Designing a minibinder against a bacterial DinB-like domain

How does a small protein grip a surface where greasy and aromatic side chains lie among charged and polar ones? Covering hydrocarbon is generally favorable, but a polar group taken out of water needs a new partner. That is the problem this site on a bacterial DinB-like domain-containing protein poses for a 71-residue minibinder.

The target sequence is: MNVLNNTINRMEQLIREVPERIRKINKSEFESKPQPEKWSKKEILGHLCDSAVNNLSRFIRAQFEPRPFAILRYAQDDWVRCNKYQEKETEDLLALWVTLNHHIAYVVSKIPEERLSVVCDLGDAAFRDGDVEKNLLWLIEDYVVHMEYHLKQIIGKL

The starting binder is: MTLEELKERAAEKIDEEVAGNPKAPNAEYYLVLMEDLDDDDAREVIEVFLDGEIDVDGLERQINYMLGGFH

Here is the predicted structure of the unmutated complex.
Amino acid sequence: MNVLNNTINRMEQLIREVPERIRKINKSEFESKPQPEKWSKKEILGHLCDSAVNNLSRFIRAQFEPRPFAILRYAQDDWVRCNKYQEKETEDLLALWVTLNHHIAYVVSKIPEERLSVVCDLGDAAFRDGDVEKNLLWLIEDYVVHMEYHLKQIIGKL
Amino acid sequence: MTLEELKERAAEKIDEEVAGNPKAPNAEYYLVLMEDLDDDDAREVIEVFLDGEIDVDGLERQINYMLGGFH
């Protein structure tokens, strides 16, 4: 409960504060690709929506699927390409990102404490992270850390 | 600095941060982990680590975020 409260509070803070900072970015800068093979800032925000969709699924399924809960990769570049985020209105993209994360915050706030210890199988991903057990609690916390990493790419210091 | 010089500096800092922890991997583990990053990404994550914005666990996390796959 206490550990999830900090994570939920941080996520809700980001949802509340980040959109105004994104709105201040010049449109050309927001949509510019720094290199042909790298995402624009707008596409990074789109990737955060894709991350929300995939992780919402995991946070729900880990509560009832067989243990250990398998974490599978998804084709992140293909998702960004198929969603065509560069062509989406910025306000619609922001609304999508906010709404998805509001719902994630709600779902994770309802997870019974005993289900947070479900062990995750990350395959060959190297996540020693101070030898912390990689369970559902860790996955939820990592979801927000990953979000912060990408938000820094968009708006700089959080 | 060249990327090779940055890697040497990172290796020294990693060994300092893991000193006294017999379960912690050495600098070689983290350098091997970086091998799939392109030079720009490797430079970026090393610079963030050397600036003190992340520790060795954060270094591992960020390398994995840069490599992508499940996040």

Every structure here is a computer model, and every effect on binding is predicted by evaluating those models, not measured. Each mutant is made from the best design so far, called the template, and compared with it. The starting binder is the first template.

1. What does F70M do in the binder's C-terminal tail? It is predicted to leave the stability of the complex about the same. The phenylalanine ring lies against target I71, R73, L122, A125 and F127, while its backbone hydrogen-bonds to target R58. Methionine gives up R73 and F127 but keeps the rest, suggesting that a long, flexible hydrophobic chain can stand in for the ring. The template keeps F70.

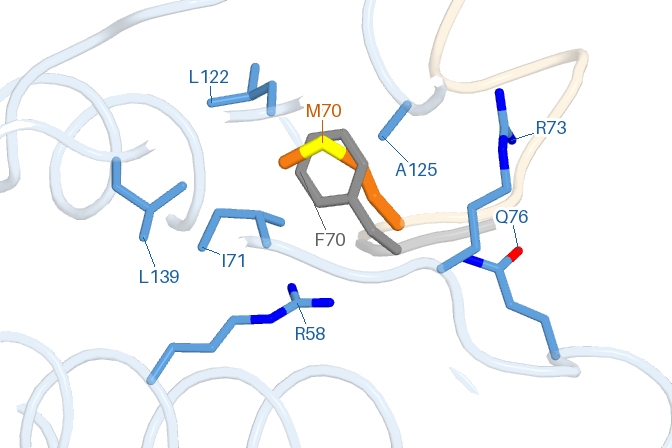
F70M, with the old side chain in gray, the new one in orange, and target residues including R58, I71, L122 and A125 in blue. Each close-up shows one of several predicted models, with close polar atoms joined by dashes; only those that persist from model to model count as bonds in the text.

2. And what about F70T at the same position? This mutation is predicted to destabilize the complex greatly. Threonine holds the backbone bond to target R58, but of the ring's other partners it reaches only I71, and neighboring binder G69 loses its backbone bond to target Y74. A short, partly polar side chain probably cannot fill the space that phenylalanine and methionine occupy.

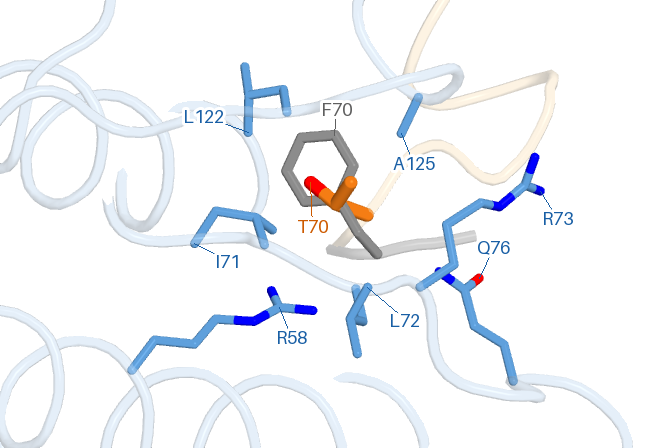
F70T among target R58, I71, R73, L122 and A125.

3. How does Q62W, in the binder's fourth helix, compare? Predicted stability hardly moves. Glutamine rests against target Y149, and tryptophan extends that contact to target K152. Elsewhere, the salt bridge from binder D41 to target K38 is among the interactions lost, so gains and losses may cancel. The mutation is not kept.

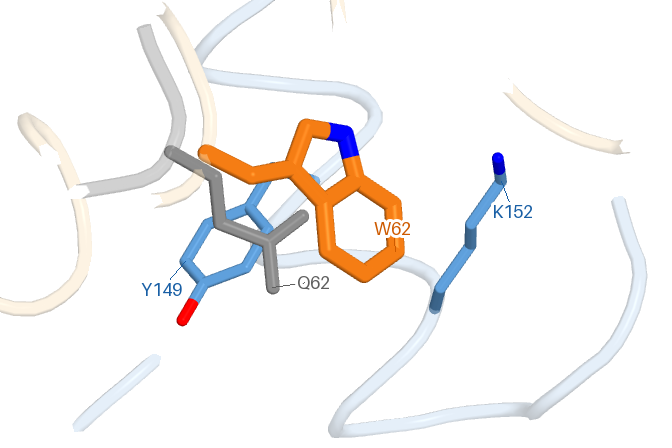
Q62W beside target Y149 and K152.

4. What follows from A24P/E44Q/F70Q, spread over a loop, the third helix and the tail? A large destabilization is predicted. Binder residues 24 and 44 lose only glancing contacts with target R128 and Y149, respectively. Glutamine at 70 finds the backbone of target Y74, but leaves hydrophobic I71, L122 and F127 and drops the bond to R58. That fits a need for nonpolar bulk at 70, although the three mutations cannot be judged separately.

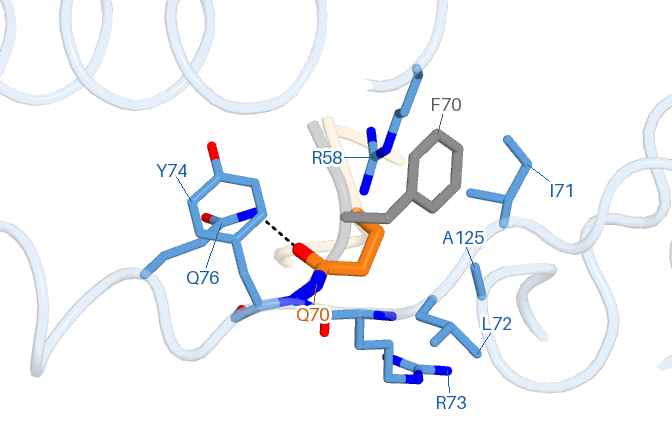
F70Q with target R58, I71, R73, Y74 and A125.

5. What does L33A do in the second helix? It is predicted to stabilize the complex, and this mutant becomes the template. Leucine has no consistent target contact in the starting design, whereas alanine meets target F127. Nearby, binder Y29 also reaches F127 and hydrogen-bonds to the backbone of target R128. Alanine suits a helix, and its small size may let this one settle more comfortably against the target loop.

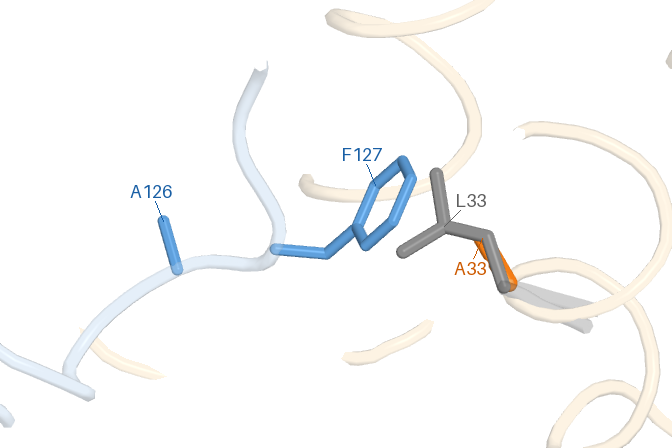
L33A near target A126 and F127.

6. One helical turn away, what is the effect of Y29P? The complex is predicted to be about as stable as before, so the template stands. Tyrosine touches target F127, R128 and D129 and bonds to the R128 backbone; proline retains only F127. New contacts from binder N21 and K23 to target D131 may make up the difference.

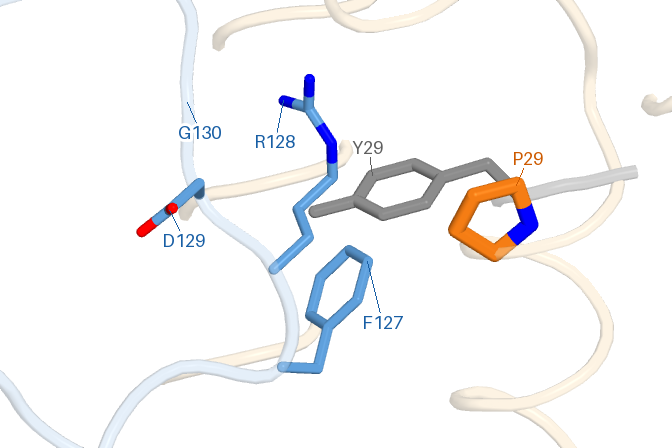
Y29P alongside target F127, R128, D129 and G130.

7. How does Y29V/E60K/G69F fare, altering the second helix, fourth helix and tail together? No appreciable change in stability is predicted, and none of the three is kept. Valine at 29 holds only target F127. Lysine at 60 trades glutamate's bond to the target D129 backbone for salt bridges with D129 and D131, but approaches the like charge of target K134. Phenylalanine at 69 covers target R73, A125 and A126, while its backbone bond shifts from target Y74 to Q76. These exchanges may roughly balance.

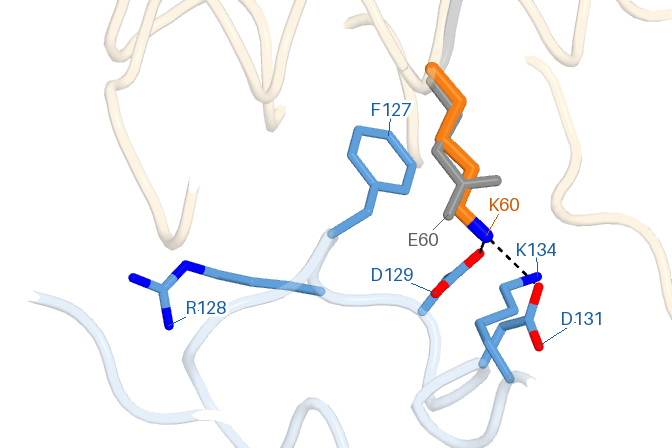
E60K with target F127, D129, D131 and K134.

8. What happens when K23D reverses a charge in a binder loop? The prediction is essentially neutral, and K23 stays. Lysine only grazes target D131, and aspartate only grazes target D129. A charge so loosely engaged is probably screened by water, whichever its sign.

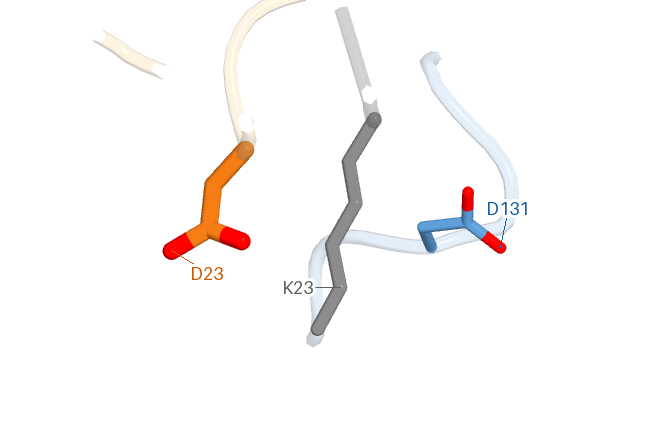
K23D near target D131.

9. At the binder's C terminus, what does H71R bring? It is predicted to destabilize the complex severely. Histidine lies against target H146, with its backbone hydrogen-bonded to target S51 and N55. The arginine mutant cannot be placed reliably on the target, so its contacts are unknown. Perhaps the long, positive side chain does not fit there.

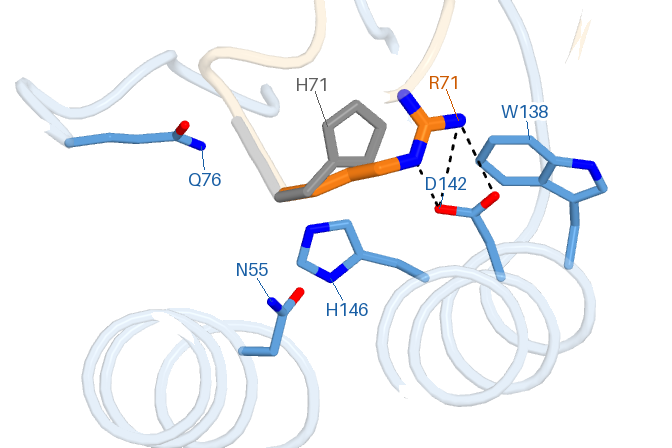
H71R with target N55, Q76, W138, D142 and H146.

10. What about E60R/N64L/H71T, in the fourth helix and tail? Here the models predict a major loss of stability. In the template, binder E60 and N64 hydrogen-bond to the target backbone at D129 and F127, respectively, and H71 sits against target H146. The mutant yields no trustworthy binding arrangement, so the loss cannot be traced to any one mutation or contact.

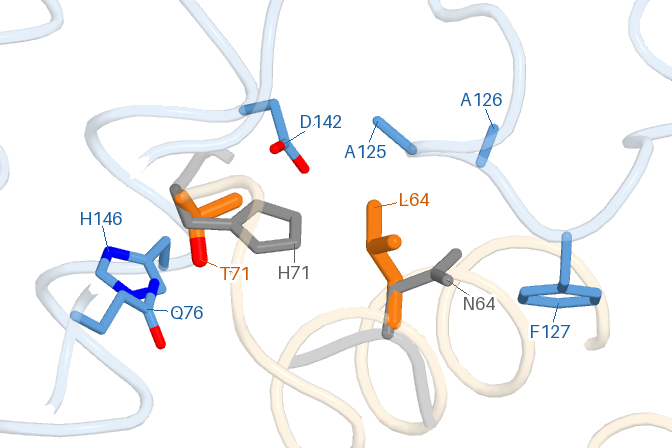
H71T and N64L with target A126, F127, D142 and H146.

11. How does a hydrocarbon side chain behave at the terminus, as in H71L? The mutation is predicted to destabilize the complex. Leucine still touches target H146 and adds Q76, but its backbone now bonds to target N55 and R58 instead of S51 and N55. The terminus seems to shift, and leucine's side chain offers no hydrogen bond to these polar surroundings.

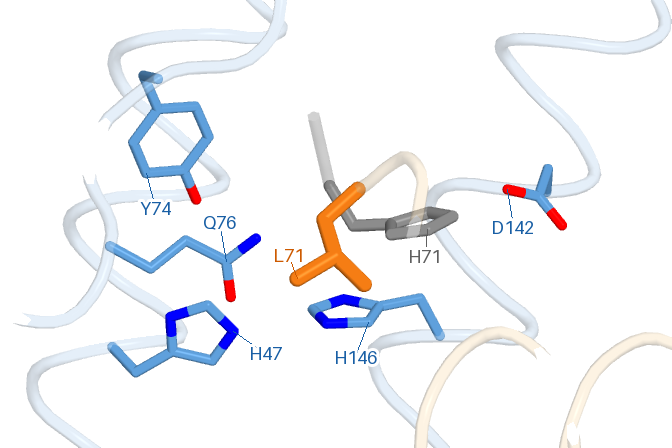
H71L among target Y74, Q76, D142 and H146.

12. And how does an amide behave there, as in H71Q? It is predicted to stabilize the complex, and it joins L33A in the template. Glutamine preserves histidine's contacts with target S51, N55 and H146, adds a backbone bond to target Y74, and hydrogen-bonds through its side chain to target D142. A flexible, neutral donor appears able to satisfy that carboxylate without pulling the backbone from its partners.

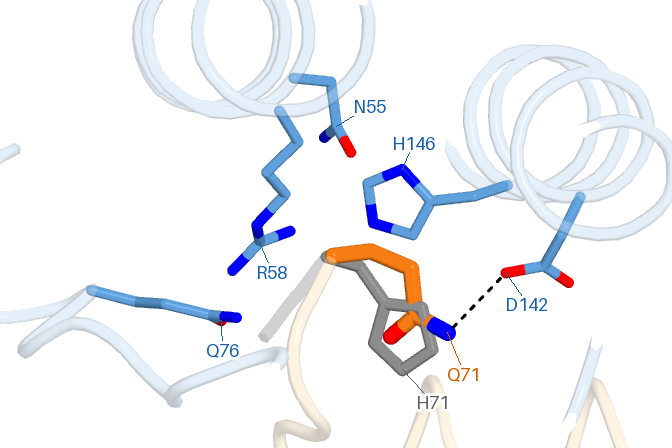
H71Q among target N55, R58, Q76, D142 and H146.

13. Back in the fourth helix, what comes of Y65T? The complex is predicted to be strongly destabilized. Tyrosine spans target D142, V145, H146 and Y149, hydrogen-bonding to D142 and the H146 backbone. Threonine touches only H146 and Y149 and makes neither bond. New contacts from binder E60 and R61 apparently cannot replace the reach of the ring and its hydroxyl.

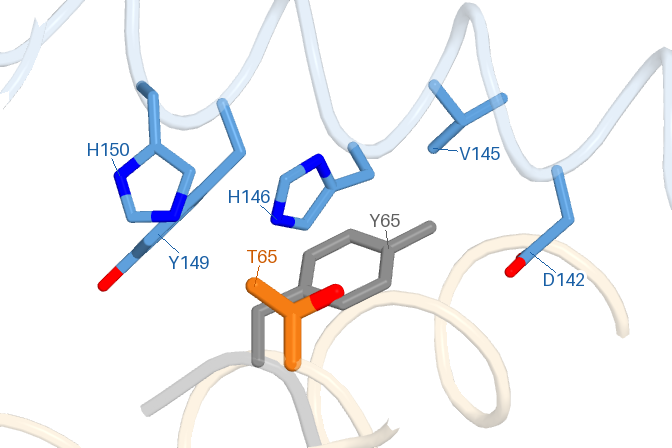
Y65T facing target D142, V145, H146 and Y149.

14. What if the mutation is Y65F instead? This too is predicted to destabilize the complex, though less than threonine does. Phenylalanine keeps the contacts with target D142, V145, H146 and Y149 but lacks tyrosine's hydrogen bonds. Although contacts elsewhere also shift, the two mutants together suggest that the ring supplies useful packing and the hydroxyl adds to it.

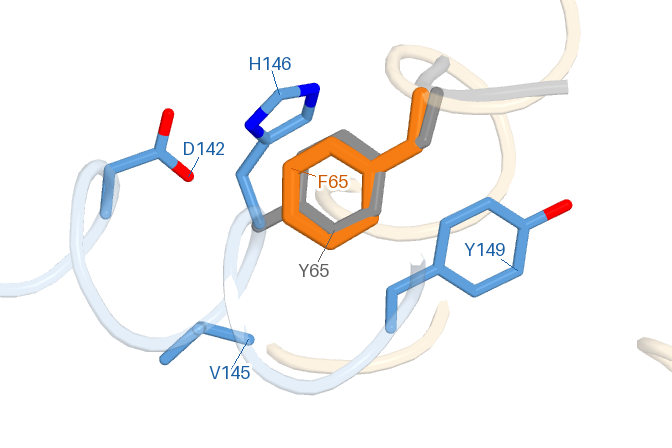
Y65F facing target D142, V145, H146 and Y149.

15. Where does Y29H/A33L/Q71D leave the design? The combination is predicted to destabilize the complex. Histidine at 29 keeps target R128 but loses F127, which the restored leucine at 33 does still touch. Aspartate at 71 stays against target H146 yet forfeits all of glutamine's hydrogen bonds. Repulsion from target D142 is a plausible cause, but this mutant also undoes the favorable L33A, so aspartate alone cannot be blamed.

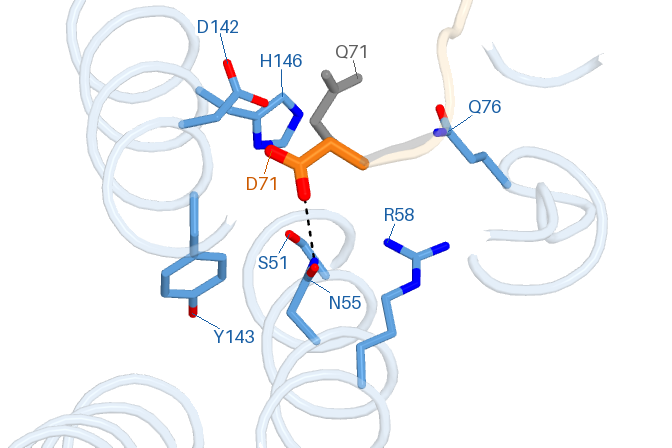
Q71D with target S51, N55, D142 and H146.

16. What does M66L, an exchange of hydrophobic residues in the fourth helix, produce? A less stable complex is predicted. Both side chains lie against target Y149, so the local contacts do not explain it. Farther off, the interface rearranges, and binder Q71 loses its backbone bond to target N55, which may contribute.

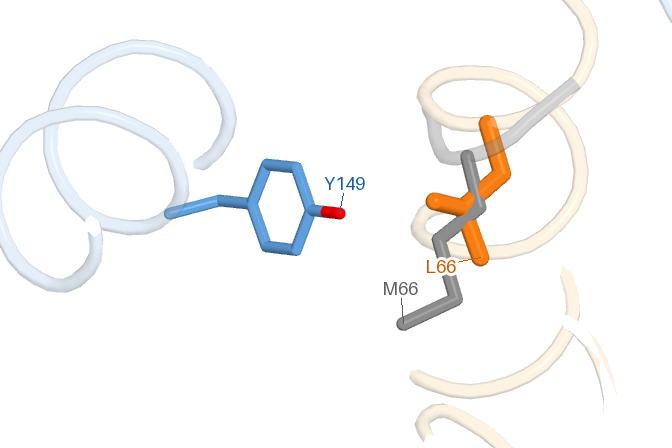
M66L next to target Y149.

17. How does V32E/Q62Y/M66A, across the second and fourth helices, turn out? It is predicted to stabilize the complex, and all three mutations enter the template. Residue 32 only brushes target R128, before and after. Tyrosine at 62 keeps glutamine's contact with target Y149 and adds a hydrogen bond to K152, while alanine at 66 largely withdraws from Y149. Binder E44 now bonds to target Q153, and binder E53 forms a salt bridge with K152. This polar network may explain the gain, but no single mutation can be credited.

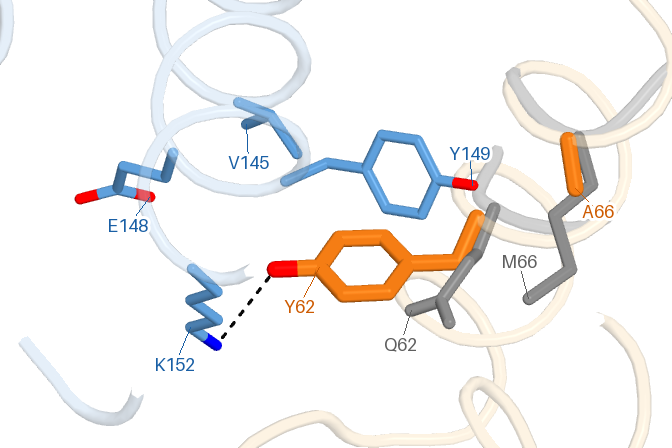
Q62Y and M66A with target V145, E148, Y149 and K152.

18. What does L67F do where the fourth helix meets the tail? It is predicted to destabilize the complex and is not kept. Leucine skims target F127, whereas phenylalanine finds no lasting partner. Binder Y65 and Q71 gain contacts, but F70 loses target R73. The added bulk may disturb the tail, though the contacts give no clear explanation.

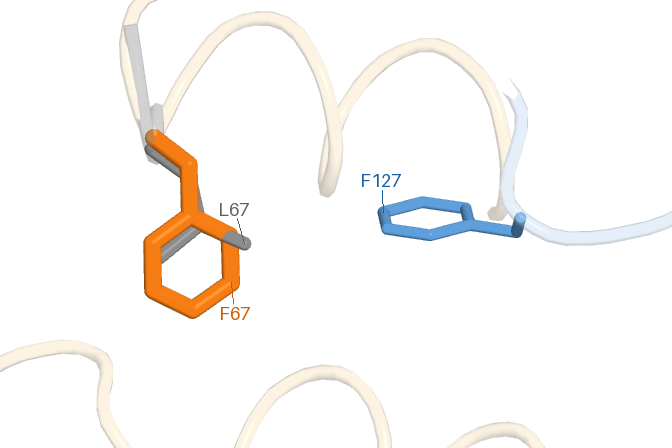
L67F near target F127.

The best design overall carries V32E/L33A/Q62Y/M66A/H71Q. It is predicted to form a far more stable complex than the starting binder, and its interface is modelled with confidence.

Its sequence is: MTLEELKERAAEKIDEEVAGNPKAPNAEYYLEAMEDLDDDDAREVIEVFLDGEIDVDGLERYINYALGGFQ

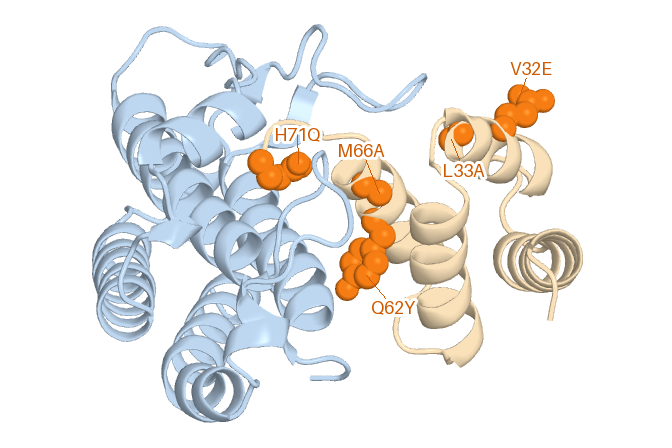
The whole final complex, with the target in pale blue, the binder in pale orange and the side chains that differ from the start as orange spheres.

So what does this target want from a binder? The predictions favor an interface carried by the fourth helix and the tail. Binder position 65 does best with tyrosine, its ring along the target helix and its hydroxyl bonded to target D142. Position 70 calls for a large hydrophobic side chain, phenylalanine or methionine, against target I71, L122 and A125. Position 71 favors glutamine, a neutral donor that reaches D142 while its backbone holds target S51, N55 and Y74.

Around that core, the predictions favor alanine at binder position 33, beside target F127. They also favor tyrosine at 62 and alanine at 66 near target Y149, a pair tested only together with glutamate at 32. Binder positions 23 and 29 appear more forgiving. What they disfavor is a short or polar residue at 70, arginine or leucine and possibly an acid at 71, loss of the ring or hydroxyl at 65, leucine at 66 and phenylalanine at 67.